# An antibody Fv against a cyclovirus Rep endonuclease domain

The starting design is an antibody Fv that sits across strands, loops and a helical stretch of its target, the endonuclease domain of the replication-associated protein (Rep) of Human associated cyclovirus 1.

Target sequence: NSTVRRFCFTWNNYTELNYALCQEFIKKYCKYGIVGKELAPTTNTPHLQGFCNLQKPMRFSTIKKRLDNGIHIEKSMGSDTQNQTYCSKSGEFFEAGDP

Starting design: VH: QITLKESGPTLVKPTQTLTLTCTFSGFSLSTSLVALSWIRQPPGKALEWLASIDHDDDKYNNPSLKSRLTVTKDTSKNQVVLTMTNMDPVDTATYYCARIKFFTPFKSGLDIWGQGTLVTVSS VL: DIQMTQSPSSLSTSVGDRVTITCRASQDIFNVVAWYQQKPGKAPKLLIYAADKLQSGVASRFSGSGSGTDFTFTISSLQPEDVATYFCQQLTLSSSTFGQGTKLEIK

All structures and binding outcomes described here are computed, not measured. Numbering is sequential along each chain and follows no antibody scheme. Antibody residues are marked heavy or light.

Heavy Leu33, Asp54, His55 and Phe102 gather around target Met77, while heavy Asp54, Asp56 and Asp58 form salt bridges with target Lys75. In CDR-H3, heavy Thr104, Pro105 and Phe106 lie against target Tyr86. Light Leu93 rests on target Glu74, Lys75 and Met77, and light Asp28 and Phe30 meet the surface around target His72.

Each step mutates the best design so far, called the incumbent, and is compared with it.

## The CDR3 loops

Step 1 is heavy Phe103Tyr + Phe106Tyr. Heavy Phe103 has no steady target contact, whereas heavy Phe106 nestles against target Cys8, Gln49, Tyr86 and Cys87. The model predicts severely impaired binding, and the pair is dropped. The variant cannot be placed on the target with confidence. A hydroxyl at heavy 106 may be hard to accommodate, but the effects of the two mutations cannot be separated.

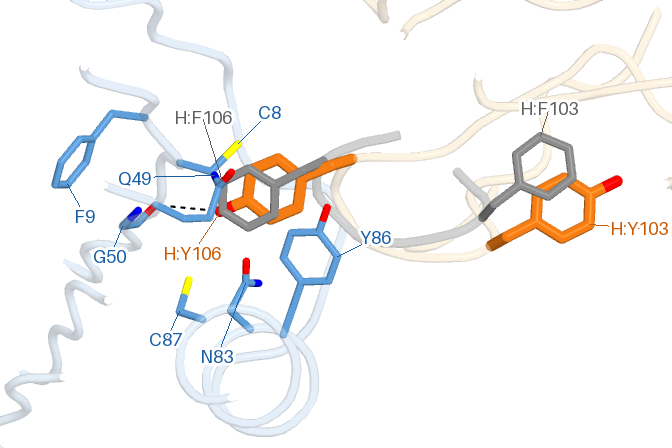
Heavy Phe103Tyr + Phe106Tyr near target Cys8, Gln49, Tyr86 and Cys87, with old side chains gray, new ones orange and target residues blue. Each close-up shows one of several predicted models, with close polar atoms joined by dashes; the text counts only contacts that most of the models share.

Step 2, light Leu93Asp, replaces a residue that touches target Glu74, Lys75 and Met77 and hydrogen-bonds to that glutamate through its backbone. Predicted binding deteriorates sharply, so the incumbent stands. No reliable arrangement of the complex emerges. Aspartate probably sacrifices nonpolar contact while bringing a negative charge close to target Glu74.

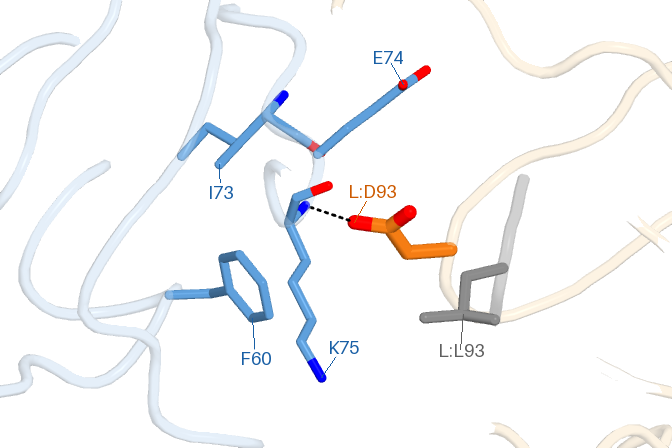
Light Leu93Asp near target Ile73, Glu74 and Lys75, with the old binder laid onto the new pose.

## The CDR1 loops and the surface around target His72

Step 3 is light Phe30Ile, at a ring that covers target Thr10, Asn12, His47 and His72. The change is predicted to be neutral and is not retained. Isoleucine reaches only target Thr10, but hydrogen bonds appear from light Asp28 to target Asn12 and from light Ser67 to target Thr42. These may offset the smaller footprint.

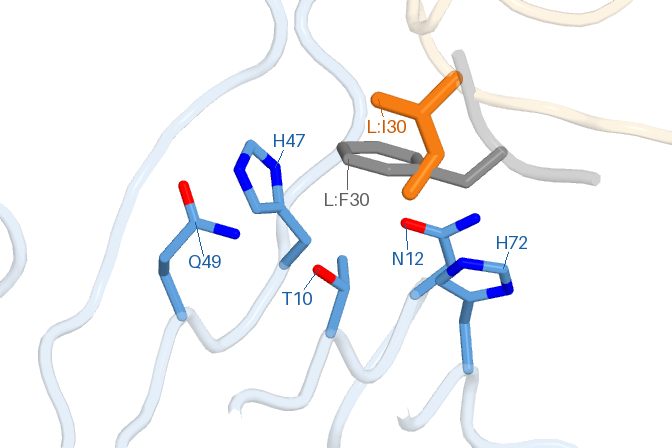
Light Phe30Ile beside target Thr10, Asn12, His47 and His72.

Step 4, heavy Leu33Asp, alters a residue that leans on target Met77 and Gln82 and shares a backbone hydrogen bond with the methionine. In the modelled complex, the variant binds less favorably than the incumbent and is set aside. Its placement is uncertain. A likely cost is stripping water from a carboxylate where leucine offers nonpolar packing.

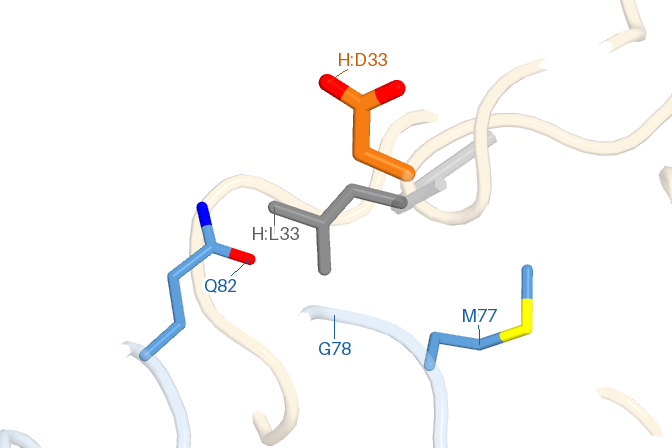
Heavy Leu33Asp beside target Met77, Gly78 and Gln82.

Step 5 is light Thr92Gln, where threonine only grazes target Glu74. Computed binding is essentially unchanged, and threonine stays. The longer glutamine reaches target His72, lying against it and forming a hydrogen bond. Such a bond may yield little because both partners give up bonds to water to make it.

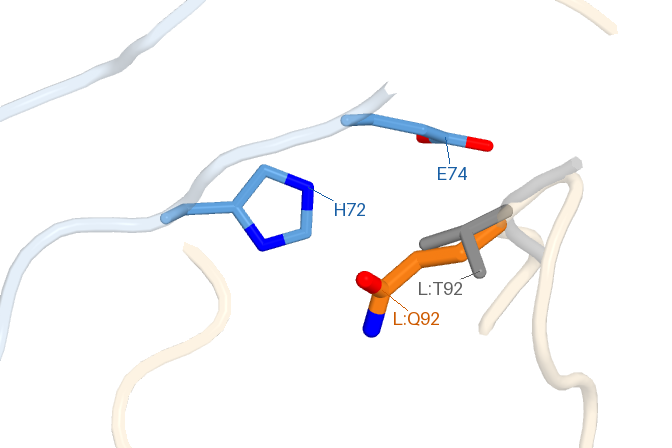
Light Thr92Gln with target His72 and Glu74.

## Target Tyr86 and the light-chain contacts

Step 6 combines heavy Lys107Glu + light Phe30Leu. The lysine brushes target Tyr86, and the phenylalanine covers target Thr10, Asn12, His47 and His72. The model predicts improved binding, and this variant becomes the incumbent. Heavy Glu107 rests against target Tyr86 and hydrogen-bonds to it, while light Leu30 touches target Thr10. Light Asp28 and Ser94 gain hydrogen bonds to target Asn12 and Glu74, respectively, although heavy Leu33 loses hold of target Met77. A carboxylate suits a tyrosine hydroxyl, but neither mutation is tested alone, so the credit belongs to the pair.

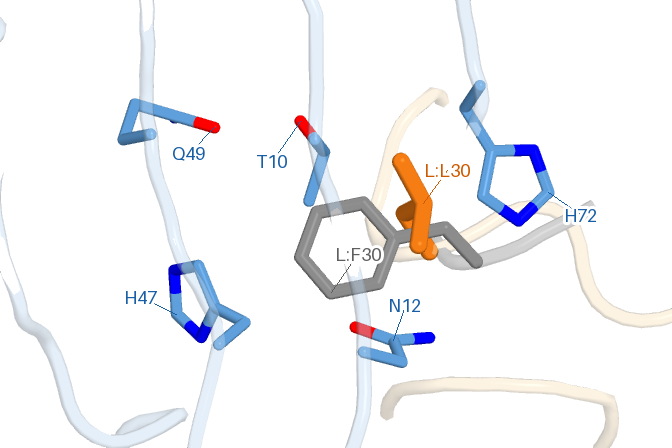
Light Phe30Leu beside target Thr10, Asn12, His47 and His72.

Step 7, light Leu30Ile, moves the branch point of a side chain resting on target Thr10. Predicted binding holds steady, and leucine remains. Isoleucine also reaches target Asn12 and His47, but light Asp28 loses its hydrogen bond to that asparagine. Together with step 3, this suggests that the site accepts several hydrophobic shapes.

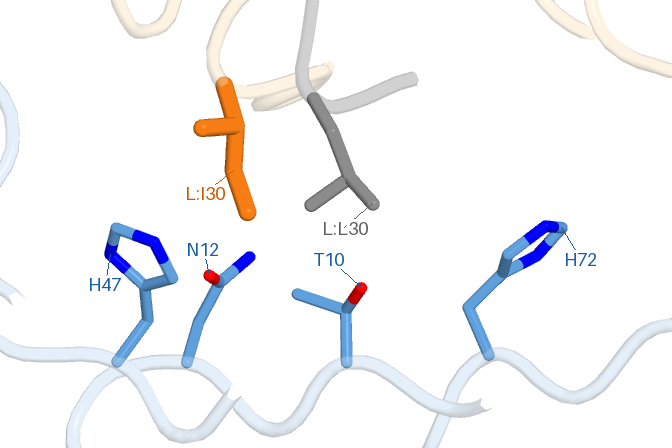
Light Leu30Ile with target Thr10, Asn12 and His47.

Step 8 is light Leu93Glu, again replacing the leucine that spans target Glu74, Lys75 and Met77. By the prediction, this is probably a worse binder, and it is not kept. The new glutamate still touches target Met77 but lies close to the like charge of target Glu74. Repulsion would fit both this result and that of aspartate in step 2.

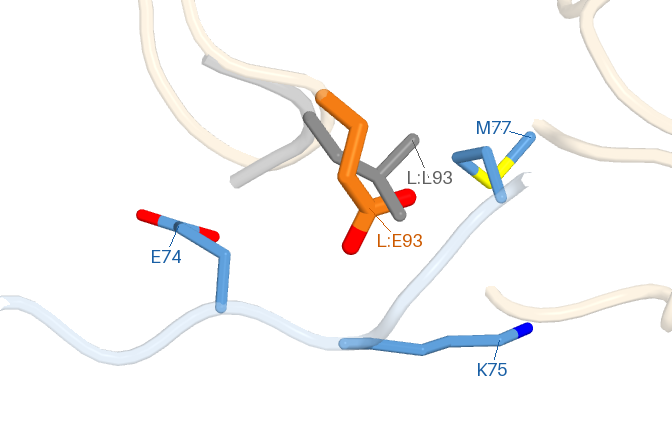
Light Leu93Glu with target Glu74, Lys75 and Met77.

## Around target Met77

Step 9, heavy Ser32Gly, removes the side chain from a residue that skims target Met77, Gly78 and Ser79. The variant is computed to bind more favorably than the incumbent and replaces it. Glycine itself hardly meets target Met77, but neighboring heavy Leu33 regains its backbone hydrogen bond to that residue. Losing the polar hydroxyl, or gaining backbone freedom, may let the loop settle.

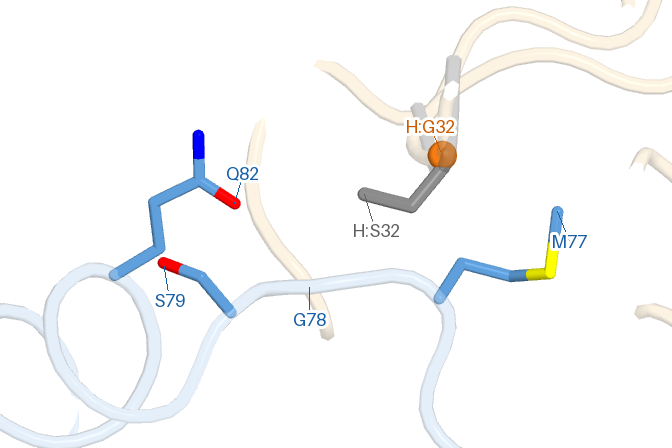
Heavy Ser32Gly near target Met77, Gly78 and Ser79.

Step 10 is heavy Phe102His, exchanging the ring that lies against target Met77. Predicted binding is greatly weakened, and phenylalanine stays. Histidine still touches the methionine, but the backbone bond from heavy Leu33 disappears. The smaller, more polar ring is probably a poorer partner for methionine, whose sulfur and methyl group interact well with a nonpolar aromatic face.

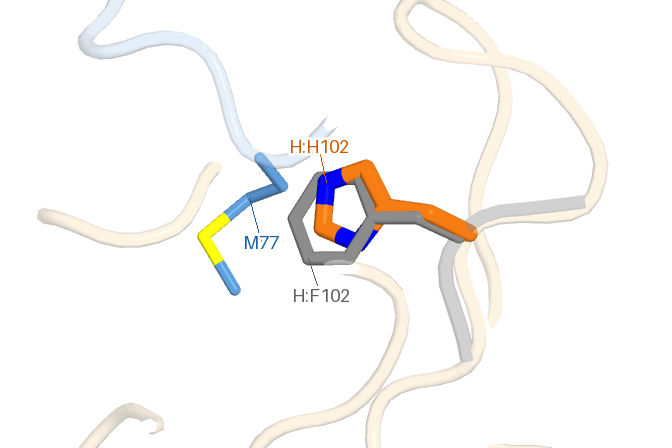
Heavy Phe102His against target Met77.

Step 11, heavy Gly32Leu, adds a side chain where glycine makes only marginal contact with target Met77. The model reports improved binding, and the mutation is carried forward. Leucine lies along target Met77, Gly78 and Ser79. Since it outranks glycine, which outranks serine, flexibility alone cannot explain the series. The site seems to gain nothing from a small polar group and to reward nonpolar coverage.

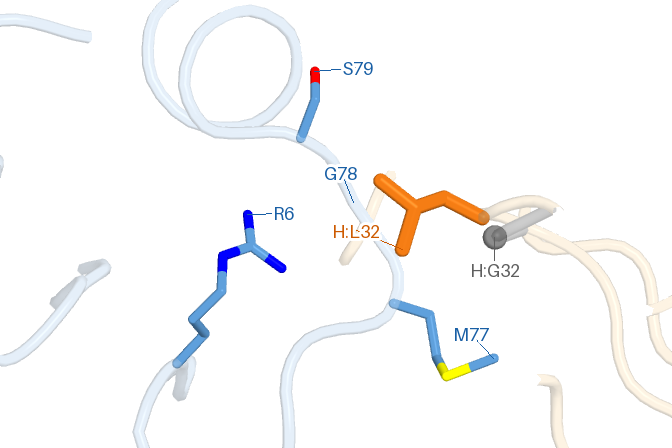
Heavy Gly32Leu beside target Met77, Gly78 and Ser79.

Step 12 is heavy Tyr60Gln + Phe102Leu. The tyrosine scarcely reaches target Lys75, while the phenylalanine presses on target Met77. Modelled binding deteriorates steeply, and both mutations are discarded. There is no dependable structure to inspect. Loss of the ring at heavy 102 would agree with step 10, though the change at heavy 60 may also contribute.

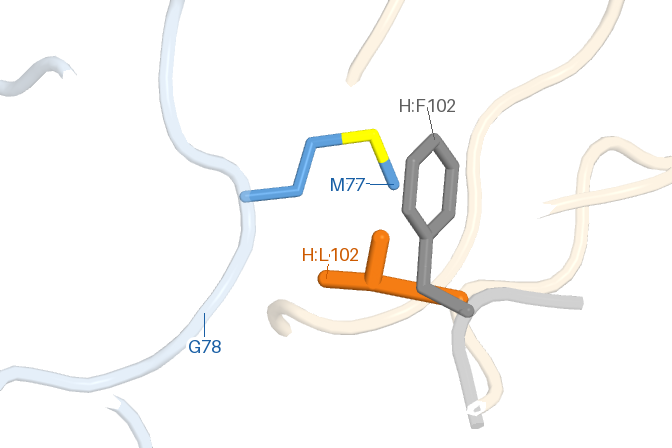
Heavy Phe102Leu near target Met77 and Gly78.

Step 13, light Leu93Val, shortens the side chain that contacts target Glu74, Lys75 and Met77. The expected effect on binding is neutral, so leucine is retained. Of those partners, valine keeps only the methionine. Set beside the acidic variants, this suggests that nonpolar character matters more here than reach.

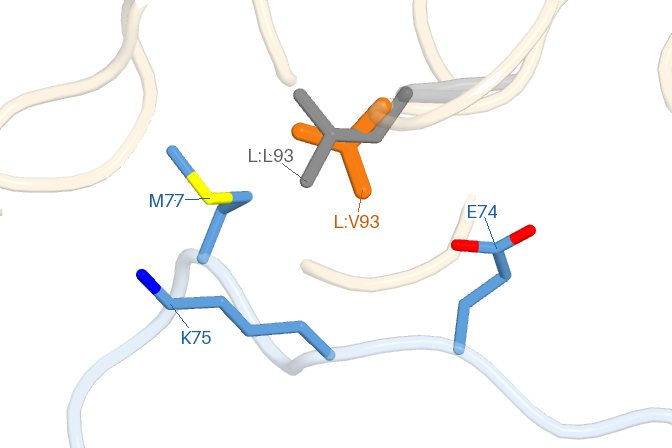
Light Leu93Val with target Glu74, Lys75 and Met77.

Step 14 is heavy Phe102Lys, putting a flexible, charged chain in place of the ring on target Met77. In the computed complex, the variant binds far less favorably, and the incumbent stands. Lysine touches the methionine and forms a salt bridge with target Glu74, yet heavy Asp54 and His55 lose their contact with target Met77. The salt bridge apparently cannot pay for loosening the enclosure that phenylalanine helps to build.

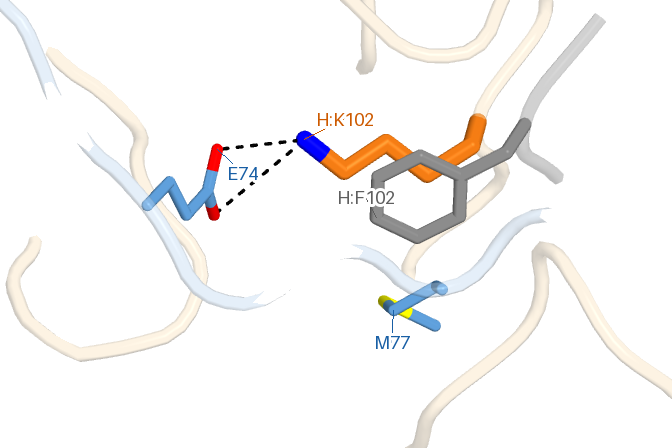
Heavy Phe102Lys with target Glu74 and Met77.

## CDR-L1 and the target strands

Step 15, light Val32Lys, changes a residue with no steady target contact. Predicted binding is greatly improved, and the variant becomes the incumbent. Lysine makes no steady contact either. Elsewhere, light Asp28 comes to rest on target His72, and light Ser94 loses its hydrogen bond to target Glu74. These shifts do not explain so large a gain. Longer-range attraction to target Glu74 is one possibility.

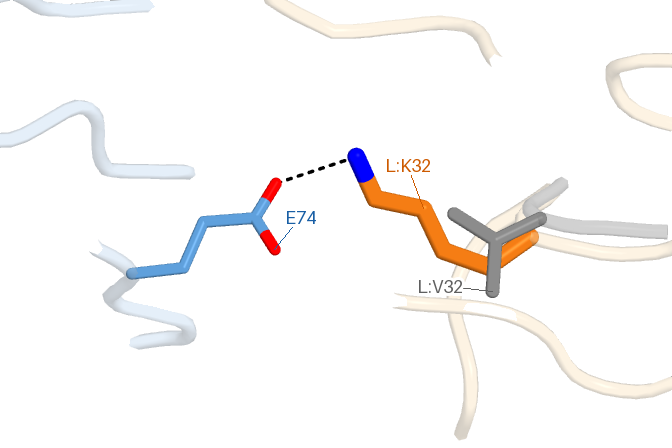
Light Val32Lys with target Glu74.

Step 16 is light Asp28Val. The aspartate hydrogen-bonds to target Asn12 and touches target His72. The model predicts impaired binding, so aspartate stays. Valine preserves the histidine contact, but its side chain cannot form a hydrogen bond. Losing that polar link, or the charge, probably outweighs a new bond from light Asp52 to target Thr42.

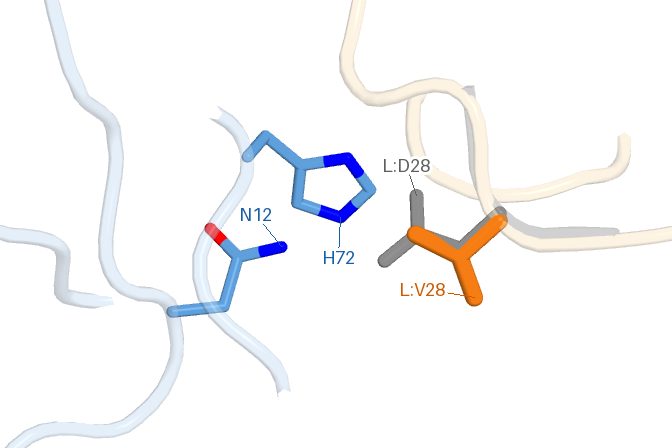
Light Asp28Val beside target Asn12 and His72.

Step 17, light Lys32Tyr, replaces the lysine, which has no persistent partner on the target. Computed binding deteriorates sharply, and lysine is kept. Tyrosine hydrogen-bonds to target Thr10 and Gln49, but light Asp28 and Leu30 both lose contact with target His72. With valine and tyrosine each ranking far below lysine, positive charge may be what counts, although the bulky ring could also displace its neighbors.

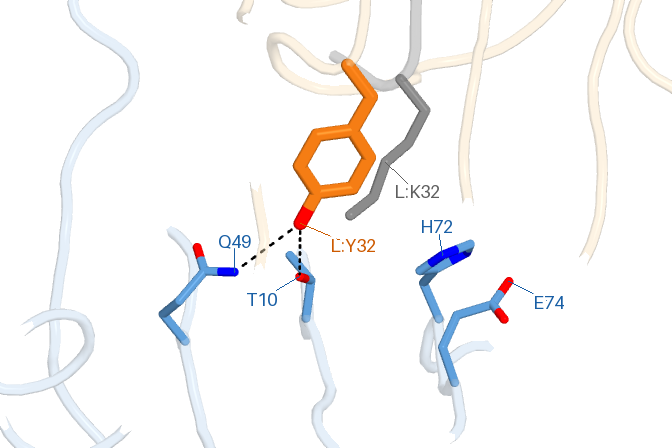
Light Lys32Tyr with target Thr10, Gln49, His72 and Glu74.

## The interface as a whole

The highest-ranked design is the incumbent from step 15. It differs from the start by heavy Ser32Leu + heavy Lys107Glu + light Phe30Leu + light Val32Lys. It is predicted to bind far better than the starting design, and its interface is modelled with confidence.

Final design: VH: QITLKESGPTLVKPTQTLTLTCTFSGFSLSTLLVALSWIRQPPGKALEWLASIDHDDDKYNNPSLKSRLTVTKDTSKNQVVLTMTNMDPVDTATYYCARIKFFTPFESGLDIWGQGTLVTVSS VL: DIQMTQSPSSLSTSVGDRVTITCRASQDILNKVAWYQQKPGKAPKLLIYAADKLQSGVASRFSGSGSGTDFTFTISSLQPEDVATYFCQQLTLSSSTFGQGTKLEIK

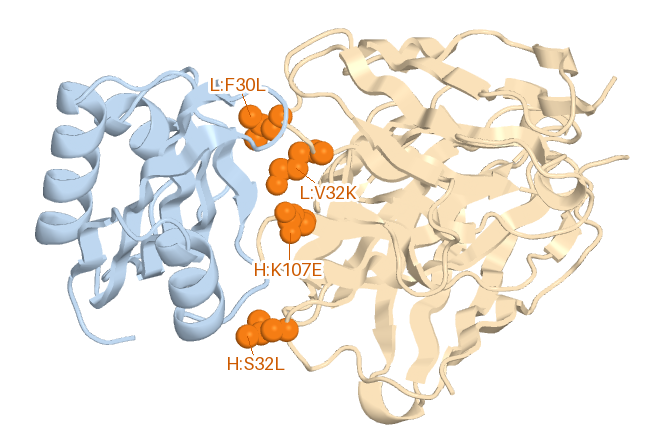
The whole final complex, with the target pale blue, the binder pale orange and side chains that differ from the start as orange spheres.

The predictions favor a largely nonpolar enclosure around target Met77. Phenylalanine is preferred at heavy 102, leucine at heavy 32 and 33, and leucine or valine at light 93. Beside this cluster, heavy Asp54, Asp56 and Asp58 pair with target Lys75, although no step tests them. At target Tyr86, the favored design keeps heavy Phe106 and adds a hydrogen bond from heavy Glu107, with the caution that both positions are varied only in paired mutations.

In CDR-L1, the predictions favor a hydrogen-bonding aspartate at light 28, a hydrophobic residue at light 30 and lysine at light 32, even though that lysine has no steady contact. They disfavor aspartate at heavy 33, acidic residues at light 93, polar or charged replacements at heavy 102, and tyrosine in place of lysine at light 32. An added hydrogen bond or salt bridge is by itself a poor guide to predicted binding, and has to be weighed against the packing and charge given up to make it.